Nanobody variants against a YwqK family antitoxin

The target is the toxin-antitoxin system YwqK family antitoxin from Mucilaginibacter.

Target sequence: MGLIVTYDDVQQRGTDSGGGIIYYYKGFPLTGMIRETVDGIVVGESEFTDGHIGGVQRLFYSSGQIEEEYTIWFNKLEGTFTEWDKNGNVTSQTYWKNGVQIG

Starting nanobody, numbered sequentially along the chain: QVQLQESGGGLVQPGGSLRLSCAASGFGSRKSVLSWVRQAPGEGREWVSSISLITGRTFYAKSVKGRFTIARDNVKNTLYLLMDSLKSDDTAVYYCAKGWTTLPALATSWGQGTQVTVSS

All structures and binding outcomes here are computed predictions, not laboratory measurements.

Q: Does K31V+R57H reduce how well the starting binder, the first baseline, holds the target?

A: Yes, the predicted hold is greatly reduced. In the baseline, binder Lys31 and Arg57 form salt bridges with target Glu83 and Glu36, respectively. The variant cannot be placed reliably, but valine and a mostly neutral histidine probably forfeit both attractions.

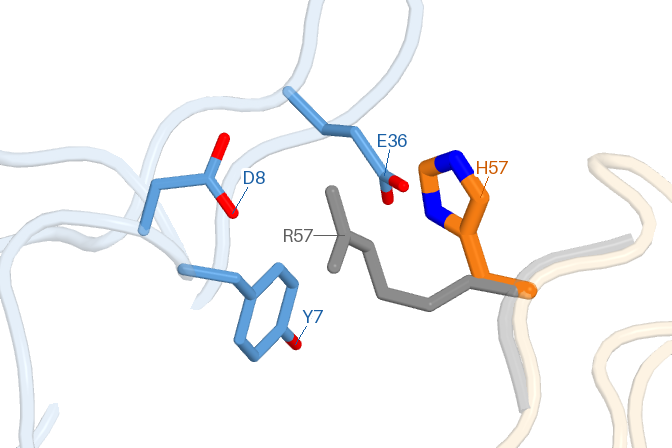
R57H overlaid on the earlier pose, with the old side chain gray, the new one orange, and target Tyr7, Asp8 and Glu36 blue. Here and below, any dashes link polar atoms that lie close in one sampled model; the text counts only contacts that most of the models share.

Q: Does R30E+R57S show enhanced affinity over the baseline?

A: No, predicted affinity is sharply diminished. Binder Arg30 normally pairs with target Glu67, which a glutamate would likely repel, while serine cannot replace the charge of binder Arg57. No dependable structure emerges to check this.

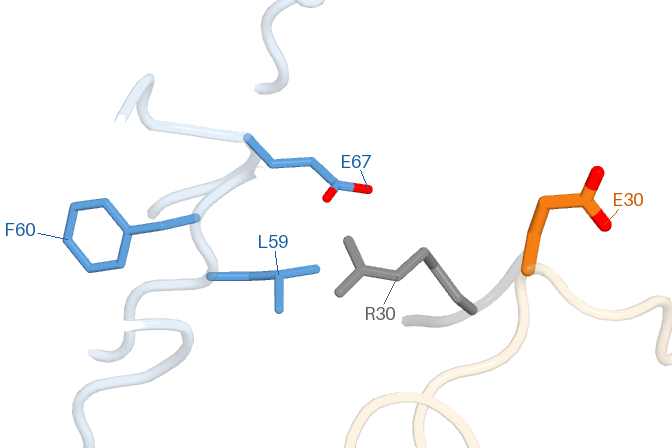
R30E overlaid on the earlier pose, near target Leu59, Phe60 and Glu67.

Q: Does T55R weaken or strengthen the binder's grip?

A: It weakens the modelled grip. Binder Thr55 hydrogen-bonds to target Glu36. Arginine offers a complementary charge but may be too long for this spot; its placement is uncertain.

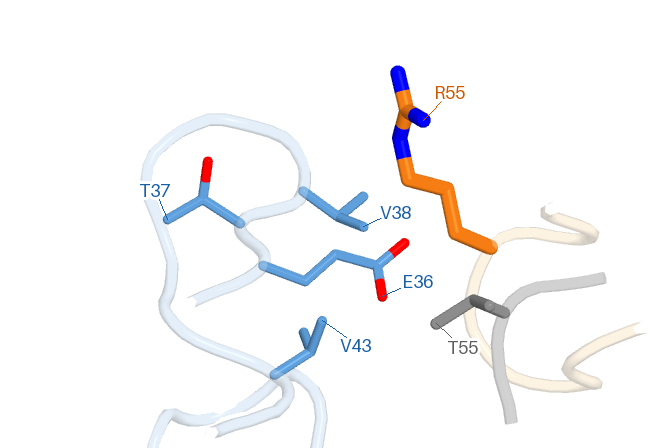
T55R beside target Glu36, Val38 and Val43.

Q: Does K31R+T101I make the association less stable?

A: Yes, it is predicted to be less stable. Binder Lys31 contacts target Glu68 and Glu83, and binder Thr101 rests against target Tyr70. Charge is preserved, so shape or the lost hydroxyl may matter, but the variant's geometry is unresolved.

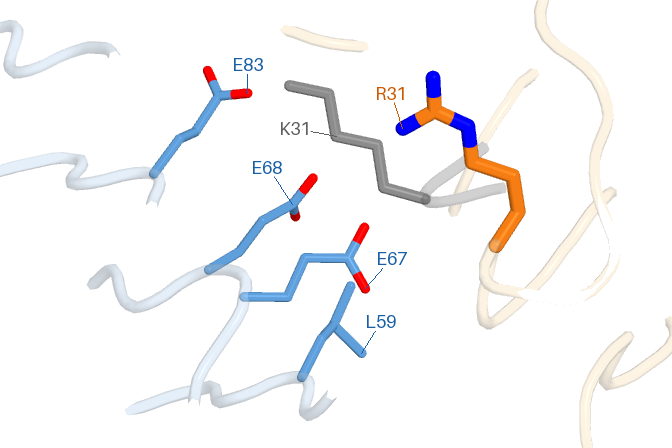
K31R among target Glu67, Glu68 and Glu83.

Q: Tighter or looser binding after P104I+L106Y?

A: Looser, by prediction, so the starting design remains the baseline. In CDR3, the third binding loop, Pro104 touches target Gly19, and Leu106 lies against target Ile72 and Leu77. Without a trustworthy arrangement for the variant, contacts cannot explain the loss.

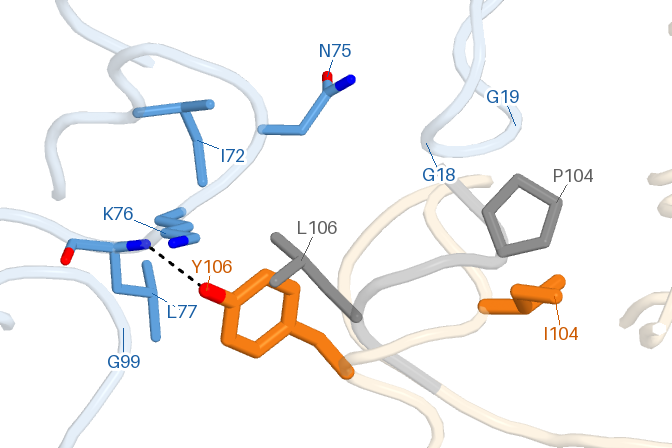
P104I+L106Y near target Gly19, Ile72 and Leu77.

Q: Does P104I alone make the binder bind better?

A: Yes, predicted binding rises greatly, and this becomes the baseline. Binder Ile104 meets target Gly19 just as proline did, so contacts do not explain the gain; freeing the backbone from proline's ring may help. The comparison points to L106Y as the previous variant's liability.

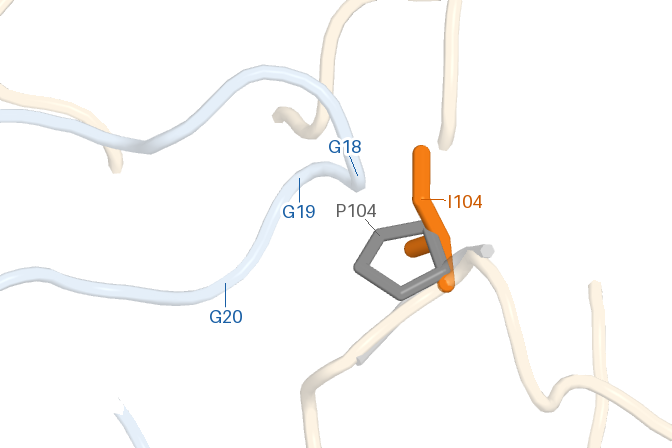
P104I beside target Gly18, Gly19 and Gly20.

Q: Does R57D reduce the binder's hold on the target?

A: Yes, the computed hold falls steeply. Binder Arg57 leans on target Tyr7 and bridges to Asp8 and Glu36. The variant has no reliable placement, but aspartate would presumably be repelled by both acids.

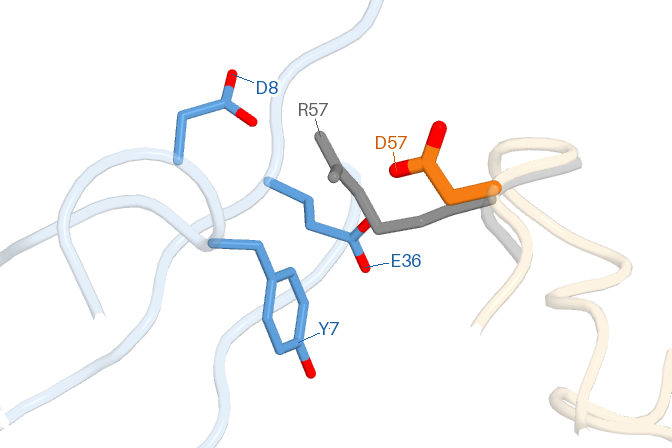
R57D overlaid on the earlier pose, near target Tyr7, Asp8 and Glu36.

Q: Does L103F+L106Y enhance affinity over the baseline?

A: No, expected affinity is much diminished. Binder Leu103 fits against target Gly18, Ile72 and Asn75, and binder Leu106 shares Ile72. Two aromatic rings may crowd this patch, although the modelled complex is too uncertain to show it.

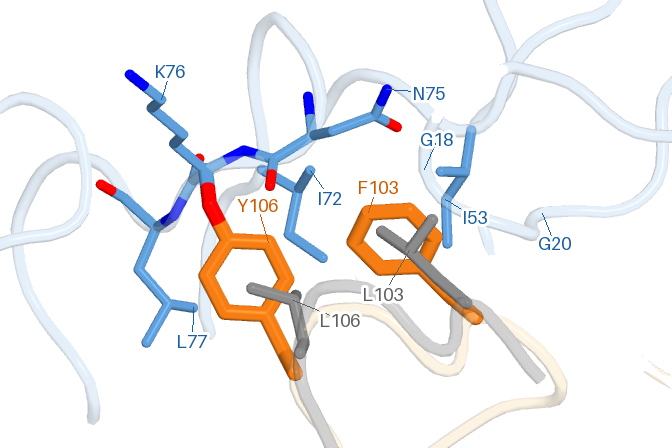
L103F+L106Y near target Gly18, Ile72, Asn75 and Leu77.

Q: Does T55S+W100R weaken or strengthen the grip?

A: It strengthens the predicted grip, and both replacements join the baseline. Binder Ser55 keeps the hydrogen bond to target Glu36 but leaves Val38. Like tryptophan, binder Arg100 touches target Tyr70 and Phe81, while trading contact with Leu77 for a salt bridge to Glu68. Binder Thr101 loses target Tyr70. The new charge pair plausibly helps, though neither replacement is isolated.

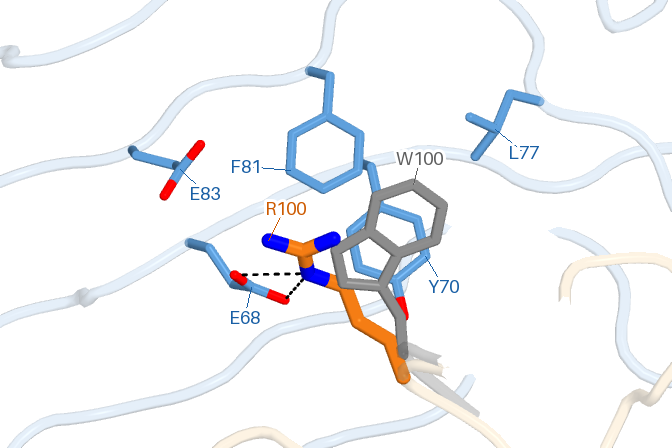
W100R among target Glu68, Tyr70, Leu77 and Phe81.

Q: Does L106Y alone make the association less stable?

A: Yes, far less stable in the prediction. Binder residue 106 leaves target Ile72 for Asn75 and Lys76, hydrogen-bonding to the backbone of Asn75 and Leu77. Meanwhile, binder Ala105 loses its backbone hydrogen bond to target Gly18, and binder Leu103 and Arg100 lose target Gly18 and Tyr70, respectively. The larger ring seems to displace the loop, costing more than its new bonds repay.

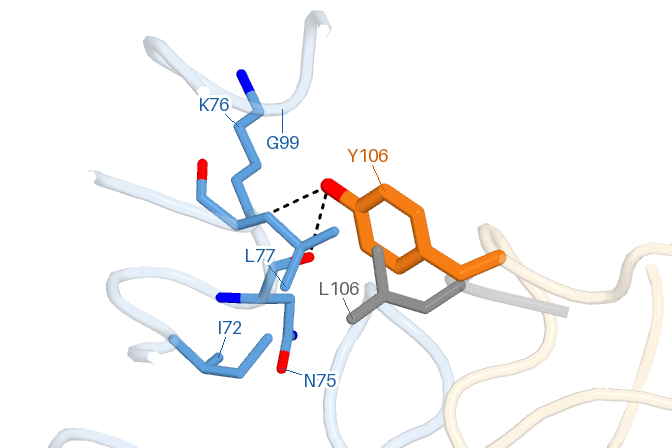
L106Y beside target Ile72, Asn75, Lys76 and Leu77.

Q: Tighter or looser after I54L+R100Y?

A: Much looser, as modelled. Binder Ile54 touches target Val43 and Leu59, whereas leucine reaches only Val43. Binder Tyr100 still meets target Glu68 and Phe81 but lacks the salt bridge and the Tyr70 contact. Either replacement could be responsible.

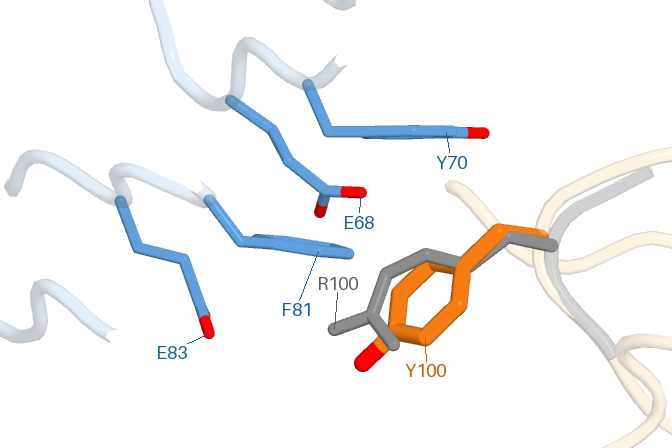
R100Y among target Glu68, Tyr70 and Phe81.

Q: Does L103Q+I104M make the binder bind better?

A: No, it is predicted to bind far worse. Binder Gln103 hydrogen-bonds to target Asn75 and touches Gly20, giving up Gly18 and Ile72. Binder Met104 sits against target Gly19, which isoleucine only grazes in this baseline. These mixed changes offer no clear explanation.

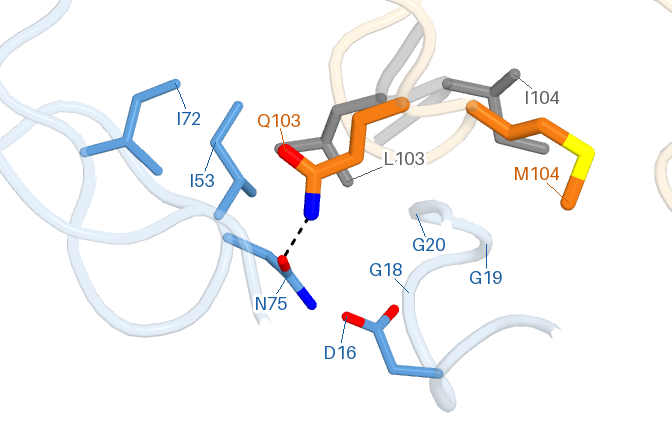
L103Q+I104M near target Gly19, Gly20, Ile72 and Asn75.

Q: Does R100S reduce how well the binder holds on?

A: Yes, the predicted hold is reduced. Binder Ser100 hydrogen-bonds to target Glu68 and touches Tyr70, but the salt bridge and Phe81 contact disappear. This suggests that arginine's charge and reach are useful here.

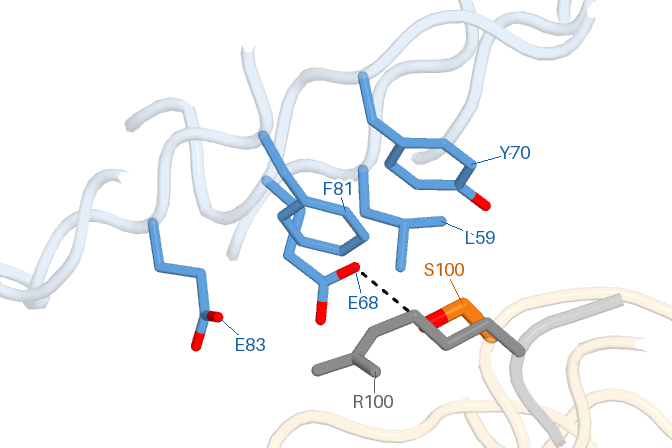
R100S among target Glu68, Tyr70 and Phe81.

Q: Does I54D+R100L show enhanced affinity?

A: No, computed affinity drops heavily, with no convincing bound arrangement. Binder Asp54 would put a charge against hydrophobic target Val43 and Leu59, and binder Leu100 cannot form a salt bridge with target Glu68. Both may contribute.

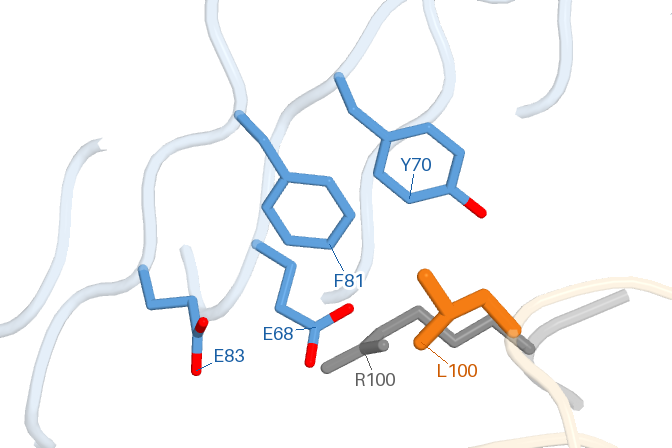
R100L near target Glu68, Tyr70 and Phe81.

Q: Does R57W+L106Y weaken or strengthen the grip?

A: It severely weakens the predicted grip, leaving the binder's position uncertain. Binder Trp57 lacks the charge that pairs with target Asp8 and Glu36, and L106Y is already unfavorable alone, so tryptophan's share is unknown.

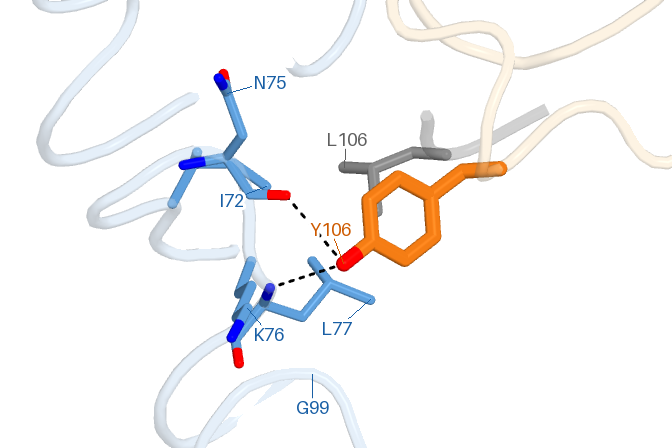
L106Y near target Ile72, Asn75 and Leu77.

Q: Does S55R+L106W destabilize the association?

A: Yes, modelled stability falls a long way. Binder Ser55 bonds to target Glu36, and binder Leu106 contacts target Ile72. Both replacements add bulk where larger residues have already fared poorly, but no credible structure confirms crowding.

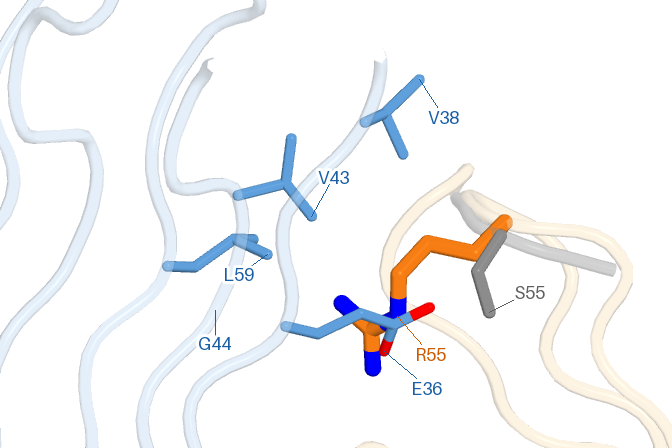
S55R beside target Glu36, Val38 and Val43.

Q: Tighter or looser binding after I54R+L106H?

A: Far looser, by prediction. Binder Arg54 keeps target Leu59, loses Val43 and pairs with Glu36, while binder Arg57 loses its own bridge to that glutamate, suggesting competition. Binder His106 abandons target Ile72 for a hydrogen bond to the Asn75 backbone.

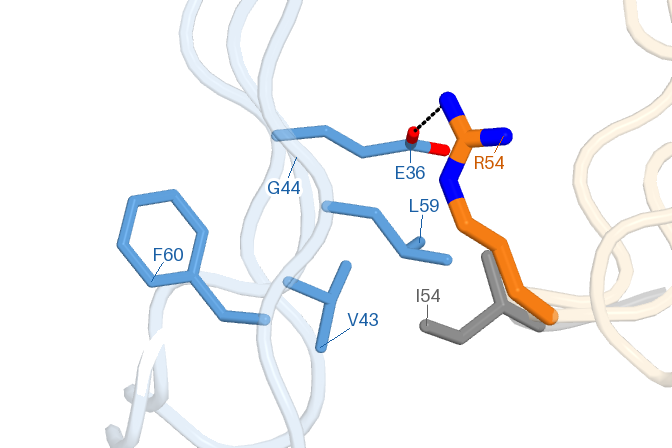
I54R near target Glu36, Val43 and Leu59.

Q: Does G28I+L103T make the binder bind better?

A: Yes, predicted binding goes up, and both replacements are kept. Binder residue 28 makes no consistent target contact before or after. Binder Thr103 retains target Asn75 and exchanges Gly18 and Ile72 for Gly20. Binder Ile104 gains a backbone hydrogen bond to target Gly18, and binder Leu106 adds target Asn75 and Lys76. The smaller threonine may let the loop settle, though G28I could also contribute.

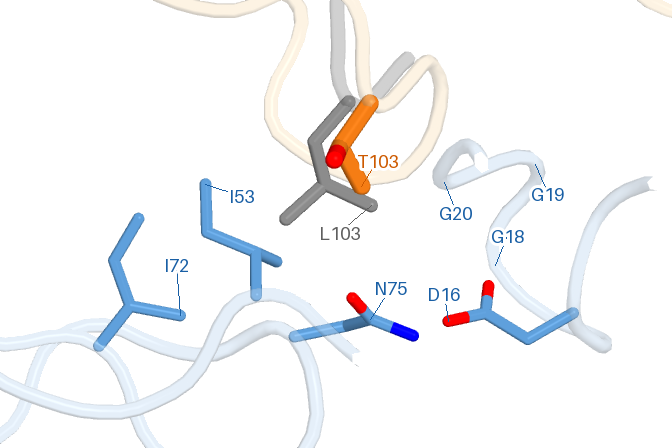
L103T near target Gly18, Gly20, Ile72 and Asn75.

The best design overall carries G28I+T55S+W100R+L103T+P104I. It is predicted to bind far better than the start, with a confidently modelled interface.

Final sequence: QVQLQESGGGLVQPGGSLRLSCAASGFISRKSVLSWVRQAPGEGREWVSSISLISGRTFYAKSVKGRFTIARDNVKNTLYLLMDSLKSDDTAVYYCAKGRTTTIALATSWGQGTQVTVSS

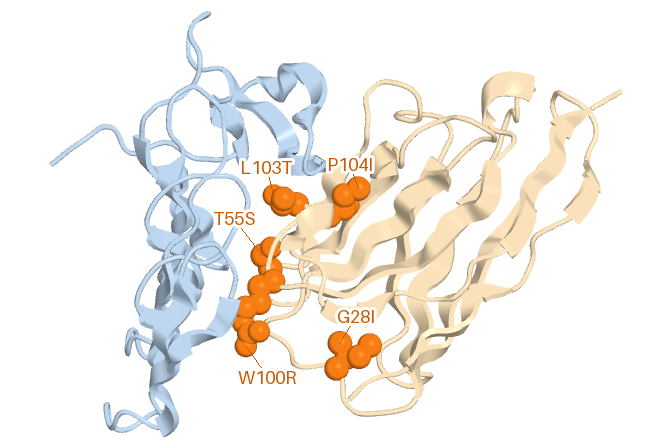
The final complex, with the target pale blue, the binder pale orange and side chains that differ from the start as orange spheres.

The predictions favor a binder that meets this target's acidic residues with well-placed positive charges. Binder Arg57 pairs with target Asp8 and Glu36, and binder Arg100 pairs with target Glu68 while lying against Tyr70 and Phe81. Binder Arg30 and Lys31 cover target Glu67, Glu68 and Glu83, although neither is varied alone. Binder position 55 suits a small hydroxyl side chain facing target Glu36.

Nonpolar contacts complete the interface. The predictions favor binder Ile54 against target Val43 and Leu59, and binder Leu106 against target Ile72, while the unvaried binder Trp47 and Phe59 share target Ile21. Along target Gly18 to Gly20, they prefer isoleucine to proline at binder position 104, accept threonine or leucine at 103, and show backbone hydrogen bonds from 104 and 105.

On the binder, the predictions argue most directly against aspartate at 57, arginine at 55, serine at 100 and tyrosine at 106. Paired replacements also caution against charges at 54 and other rings at 106. A new hydrogen bond or salt bridge appears to be a poor trade when it displaces the contacts around it.